# Side-chain replacements in a minibinder against diadenosine hexaphosphate hydrolase

The binder covers a patch of strands, loops and a short helix on bacterial diadenosine hexaphosphate hydrolase, where aromatic and aliphatic side chains lie among glutamates. It is a 66-residue minibinder that meets this surface with its first and third helices. All structures and outcomes here are computed predictions, not laboratory measurements.

Target sequence: MRYELAATTFVFNGDRFAIHFHEKVKKWLPPGGHVEQNELPHEAAIREVLEELGVKPRLLFNSSPDYGIETVPLPVAILVENIDGEHCHTDMIYAAVSDSETIIEPFSWVTIEEAELMGAPKDVVVLAKECLEIVRKAGSRQQPSSHPHKSL

Starting binder, the initial running best: NEERRRLFDLLRGMQENLRSVAPYNGFSEEQVEDIFQTMEEMADQGATQQELQRYLIRRIRELAQQ

## Q53W/L56I

Binder Gln53 hydrogen-bonds to the backbone of target Phe21 and Pro106 and, like binder Leu56, rests against target Trp28. According to the structural model, Q53W/L56I greatly decreases binding. Trp53 holds only Pro106, and Ile56 makes no steady contact. Uncovering Trp28 may be costly, though neither replacement is tested alone.

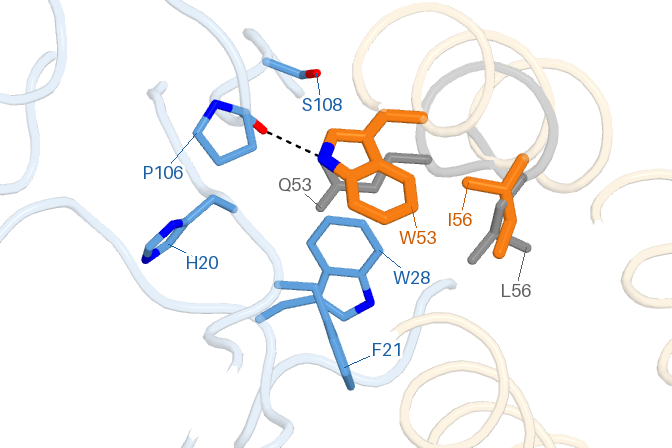
Q53W/L56I near target Phe21, Trp28 and Pro106, with old side chains gray, new ones orange and target residues blue. Here and below, any dashes link polar atoms that lie close in one sampled model; the text goes by what most predictions agree on, which may be fewer bonds.

## I57K

Binder Ile57 lies against target Val110 and Met118. The I57K variant is predicted to bind far less strongly than the running best. Lysine reaches the target's Trp109 backbone and Glu114 but leaves both nonpolar partners, suggesting that this site needs a hydrophobic side chain.

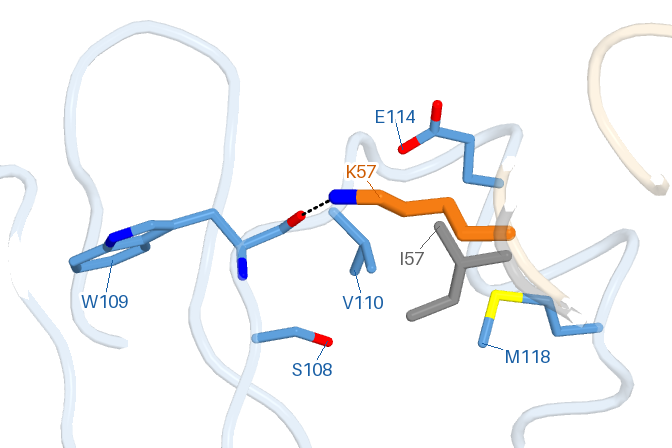
I57K near target Trp109, Val110, Glu114 and Met118.

## L10R

Binder Leu10 contacts target Phe21 and Glu23. Model output for L10R shows essentially unaltered binding, so the running best stands. Arginine keeps both contacts, probably through its long aliphatic stem, and adds a salt bridge to Glu23 without evident benefit.

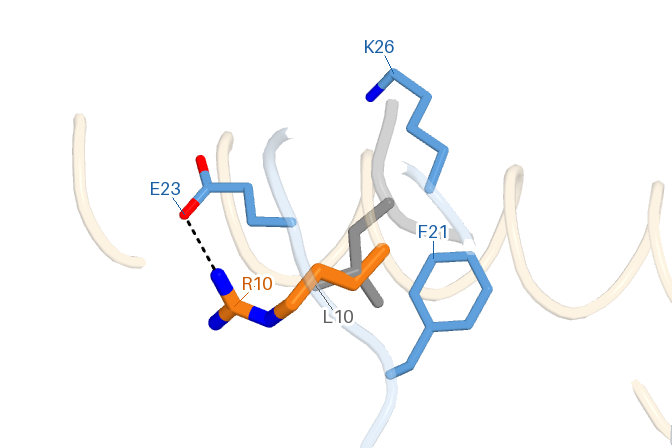
L10R near target Phe21 and Glu23.

## G13K/M14L

Binder Gly13 grazes target Phe21, while binder Met14 sits against Phe21 and Trp28. In the model, G13K/M14L sharply decreases binding. Lys13 contacts target Phe21 and Lys26, and Leu14 retains both rings, but binder Asn17 loses target Trp28 and the Lys26 backbone. Crowding is plausible, and either replacement could contribute.

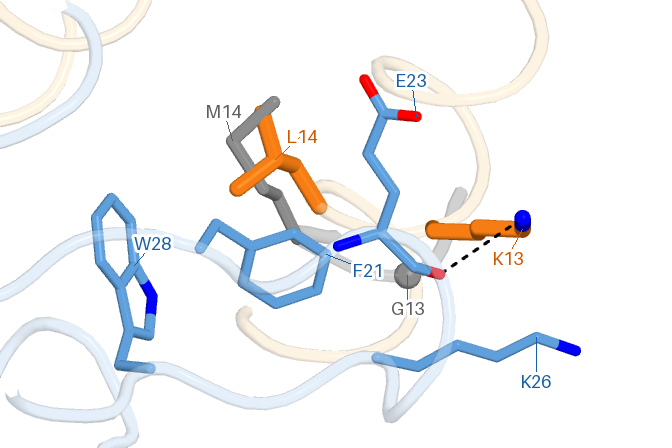
G13K/M14L near target Phe21, Lys26 and Trp28.

## Q53R/R61Q

Binder Gln53 bonds to the target backbone at Phe21 and Pro106; binder Arg61 bonds to the target's Trp109 backbone and pairs with Glu114. The Q53R/R61Q variant is expected to bind much less strongly than the running best. Arg53 exchanges its original bonds for others to target Glu105, Phe107 and Ser108, while Gln61 hydrogen-bonds to Glu114 without a salt bridge. Glutamine may fit position 53 particularly well, but the two effects cannot be separated.

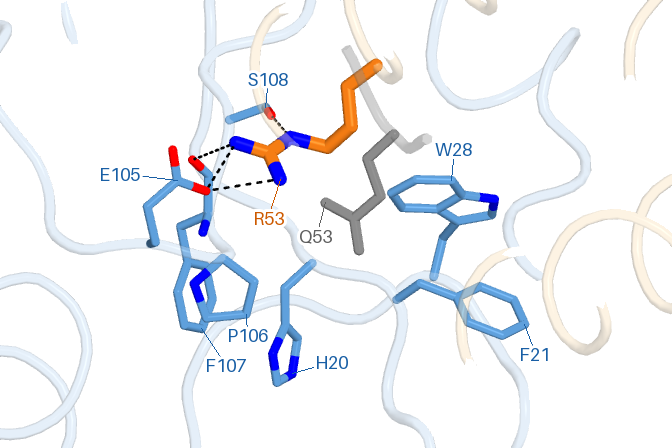
Q53R near target Phe21, Glu105, Pro106, Phe107 and Ser108.

## R6N/A64R

Binder Arg6 forms a salt bridge with target Glu23, and binder Ala64 brushes target Leu117. For R6N/A64R, the model returns about the same binding, and the pair is not kept. Asn6 has no steady partner, whereas Arg64 pairs with target Glu113. These peripheral salt bridges may offset each other, or both may matter little.

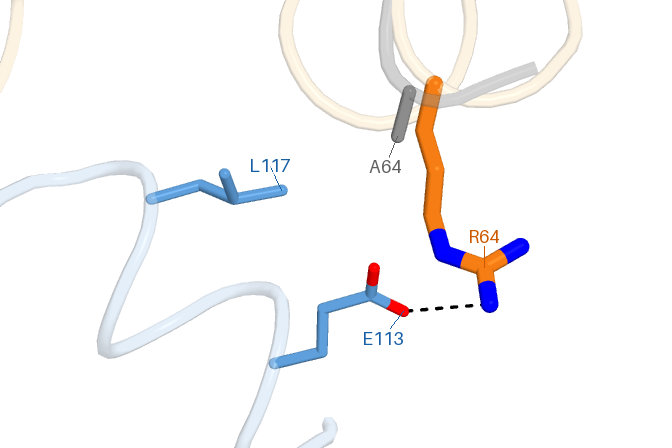
A64R near target Glu113 and Leu117.

## M14L/N25Q

Binder Met14 touches target Phe21 and Trp28, and binder Asn25 bonds to the backbone of target Leu117. According to the model, M14L/N25Q decreases binding. The longer Gln25 bonds to the target's Glu116 backbone instead. Leu14 keeps both rings, but binder Asn17 and Leu56 lose Trp28. Branched leucine may fit less well than flexible methionine, although M14L is never isolated.

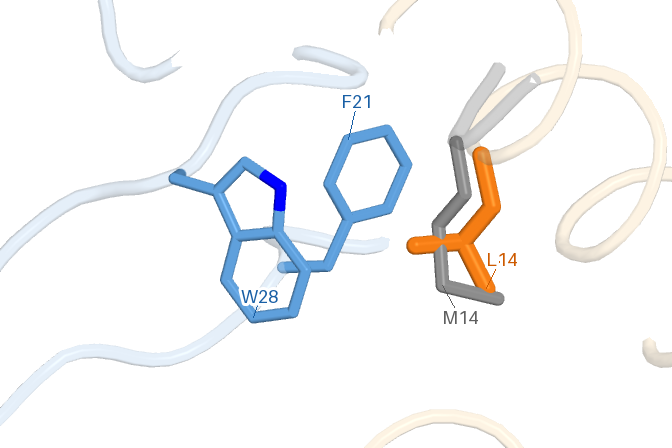
M14L near target Phe21 and Trp28.

## L18I/Q49I

Binder Leu18 lightly touches target Leu117 and Met118; binder Gln49 bonds to the target's Phe21 backbone and contacts Pro106. The L18I/Q49I variant binds less strongly than the running best in the prediction. Ile18 settles against Met118, but Ile49 has no steady contact. Losing the glutamine's hydrogen bond is one possible cause.

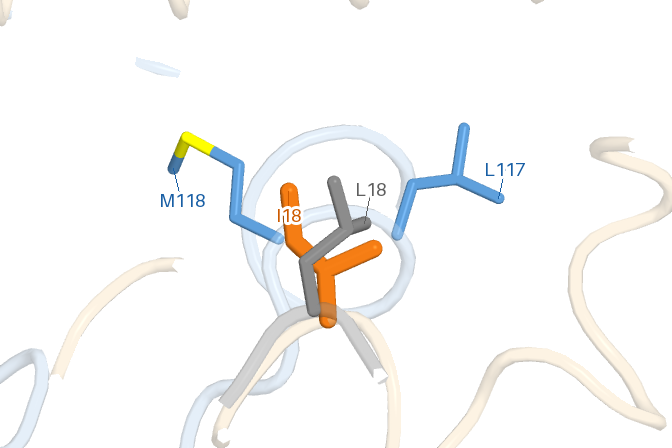
L18I near target Leu117 and Met118.

## Q49E

Here binder Gln49, with its bond to the target's Phe21 backbone, changes alone. Model output for Q49E indicates impaired binding. Glutamate still touches target Pro106, but loses the bond and brings negative charge near target Glu23. Since it is close to glutamine in shape, the missing amide donor and the repulsion are likely explanations.

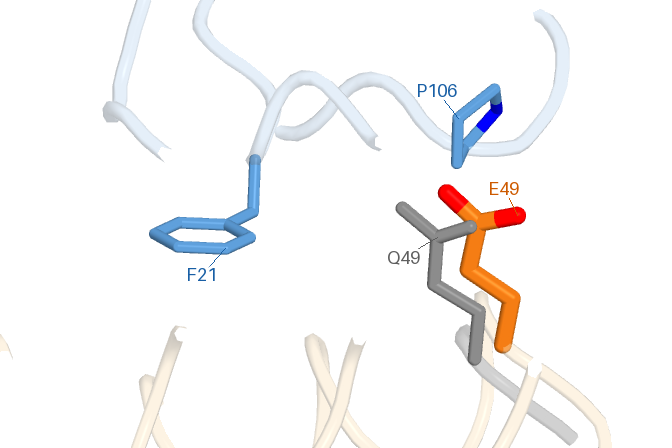
Q49E near target Phe21 and Pro106.

## I60F

Binder Ile60 nestles among target Glu114, Leu117 and Met118. The structural model has I60F decreasing binding by a large margin. Phenylalanine only skims Leu117, so its rigid ring apparently cannot occupy the space that isoleucine fills.

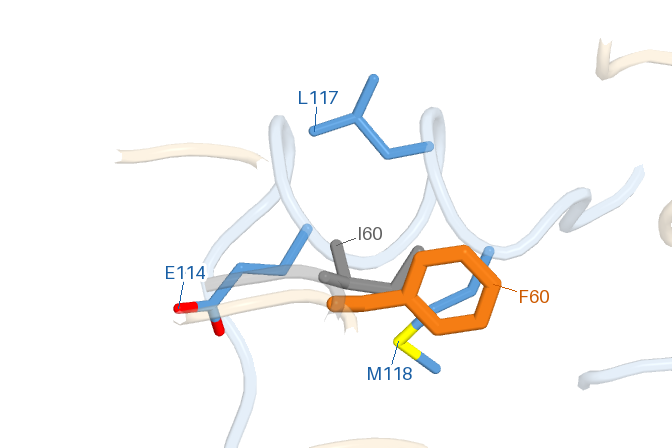
I60F near target Glu114, Leu117 and Met118.

## R61K

Binder Arg61 pairs with target Glu114 and bonds to the Trp109 backbone, close to the like-charged target Arg16. The R61K variant is predicted to bind more strongly and becomes the running best. Lysine keeps the salt bridge and stays near Arg16, but gives up the backbone bond. Elsewhere, binder Asn17 trades its bond to target Lys26 for bonds to Trp28 and Gly119, and binder Thr48 bonds to target Glu105. The local contacts do not explain the gain; a small shift of the whole binder might.

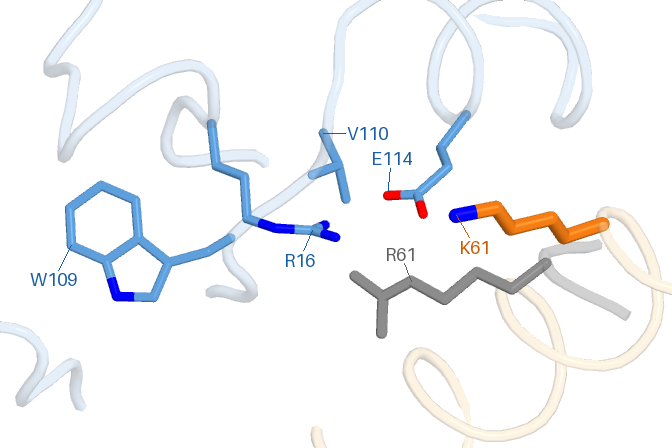
R61K near target Arg16, Trp109 and Glu114.

## Q50R

In the Lys61 design, binder Gln50 contacts and hydrogen-bonds to target Glu105 and Phe107. The model reports severely impaired binding for Q50R. Arginine bonds to the target backbone at Ile103, Ile104 and Phe107, yet forms no salt bridge with Glu105. The contacts alone do not explain so large a loss, though repulsion from binder Arg54, one helical turn away, might contribute.

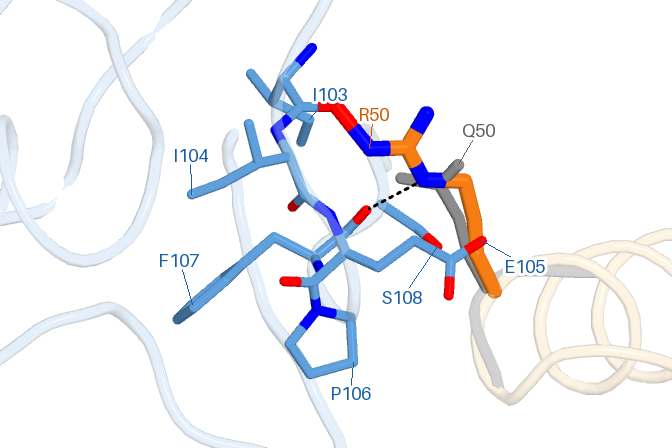
Q50R near target Ile103, Ile104, Glu105 and Phe107.

## Q50S/K61I

Binder Gln50 spans target Glu105 and Phe107, while binder Lys61 pairs with target Glu114. According to the model, Q50S/K61I greatly decreases binding. Ser50 reaches only Glu105, which binder Thr48 releases, and Ile61 touches Glu114 without complementing its charge. Shorter reach, lost charge or both could be responsible.

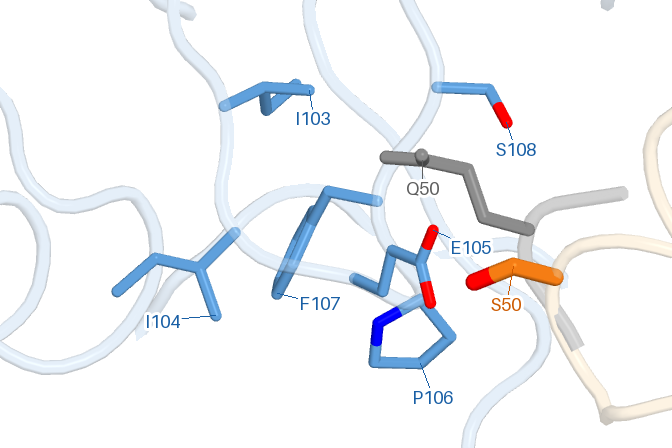
Q50S near target Glu105 and Phe107.

## Q50R/R54D

Binder Gln50 again starts against target Glu105 and Phe107, and binder Arg54 has no steady target contact. The Q50R/R54D variant is computed to bind more strongly and becomes the running best, retaining Lys61. Arg50 forms a salt bridge with Glu105 and bonds to the target's Ile103 and Phe107 backbone, while Asp54 bonds to target Ser108.

Comparison with Q50R alone shows that R54D makes the difference when Arg50 is present. Aspartate may help position the arginine by replacing a repulsive neighbor with an attractive one. R54D by itself is untested.

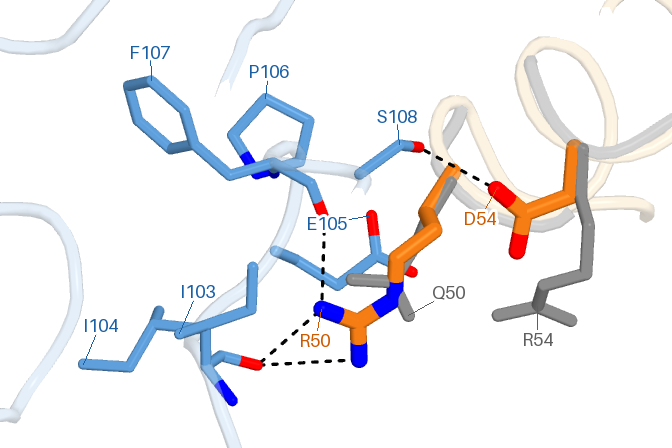
Q50R/R54D near target Ile103, Glu105, Phe107 and Ser108.

## L10I

Binder Leu10 still rests on target Phe21 and Glu23. Model output for L10I shows practically unaltered binding, and leucine stays. Isoleucine preserves both contacts, as arginine did, suggesting a tolerant site. The distant bridge from binder Lys61 to target Glu114 lapses without apparent cost.

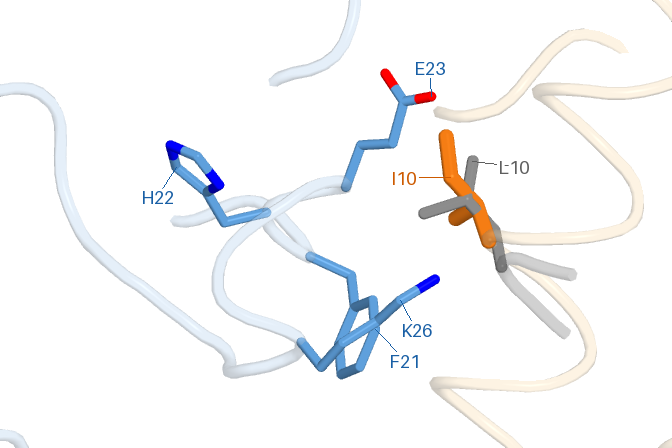
L10I near target Phe21 and Glu23.

## T38S

Binder Thr38, in the second helix, has no steady target contact. In the model, T38S leaves binding essentially unaffected and is not adopted. Serine also lies away from the interface. Binder Arg50 loses its salt bridge with target Glu105, so that bridge is probably not essential.

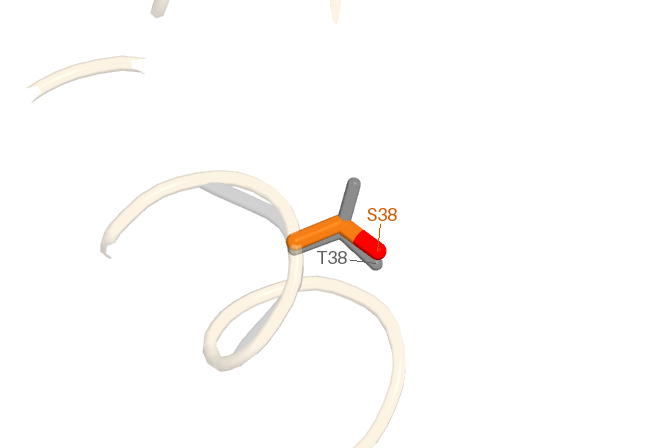
T38S, with no target residue close enough to be drawn.

## What the target asks of a binder

The best design overall carries Q50R/R54D/R61K and has a confidently predicted interface, with better predicted binding than the start.

Final binder: NEERRRLFDLLRGMQENLRSVAPYNGFSEEQVEDIFQTMEEMADQGATQRELQDYLIRRIKELAQQ

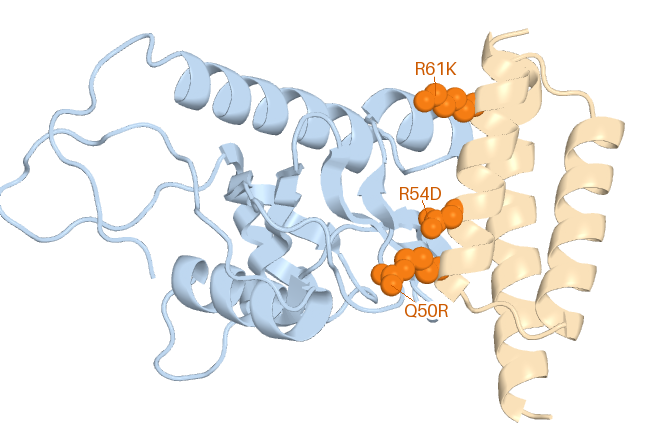
The final complex, with the target pale blue, the binder pale orange and side chains that differ from the start as orange spheres.

The predictions favor aliphatic side chains over the target's nonpolar patches: binder Met14 and Leu56 at Trp28, and Ile57 and Ile60 around Met118. Exposed target backbone at Phe21, Pro106 and Leu117 suits the amides of binder Gln49, Gln53 and Asn25. Among these positions, only 49, 57 and 60 are tested singly.

The predictions also favor binder Lys61 near target Glu114, and Arg50 along the target's Ile103–Phe107 loop when Asp54 accompanies it. Binder positions 10 and 38 tolerate the replacements tried. The changes to avoid are lysine at 57, a bulky ring at 60, negative charge at 49 and arginine at both 50 and 54. An added salt bridge does not by itself promise stronger predicted binding.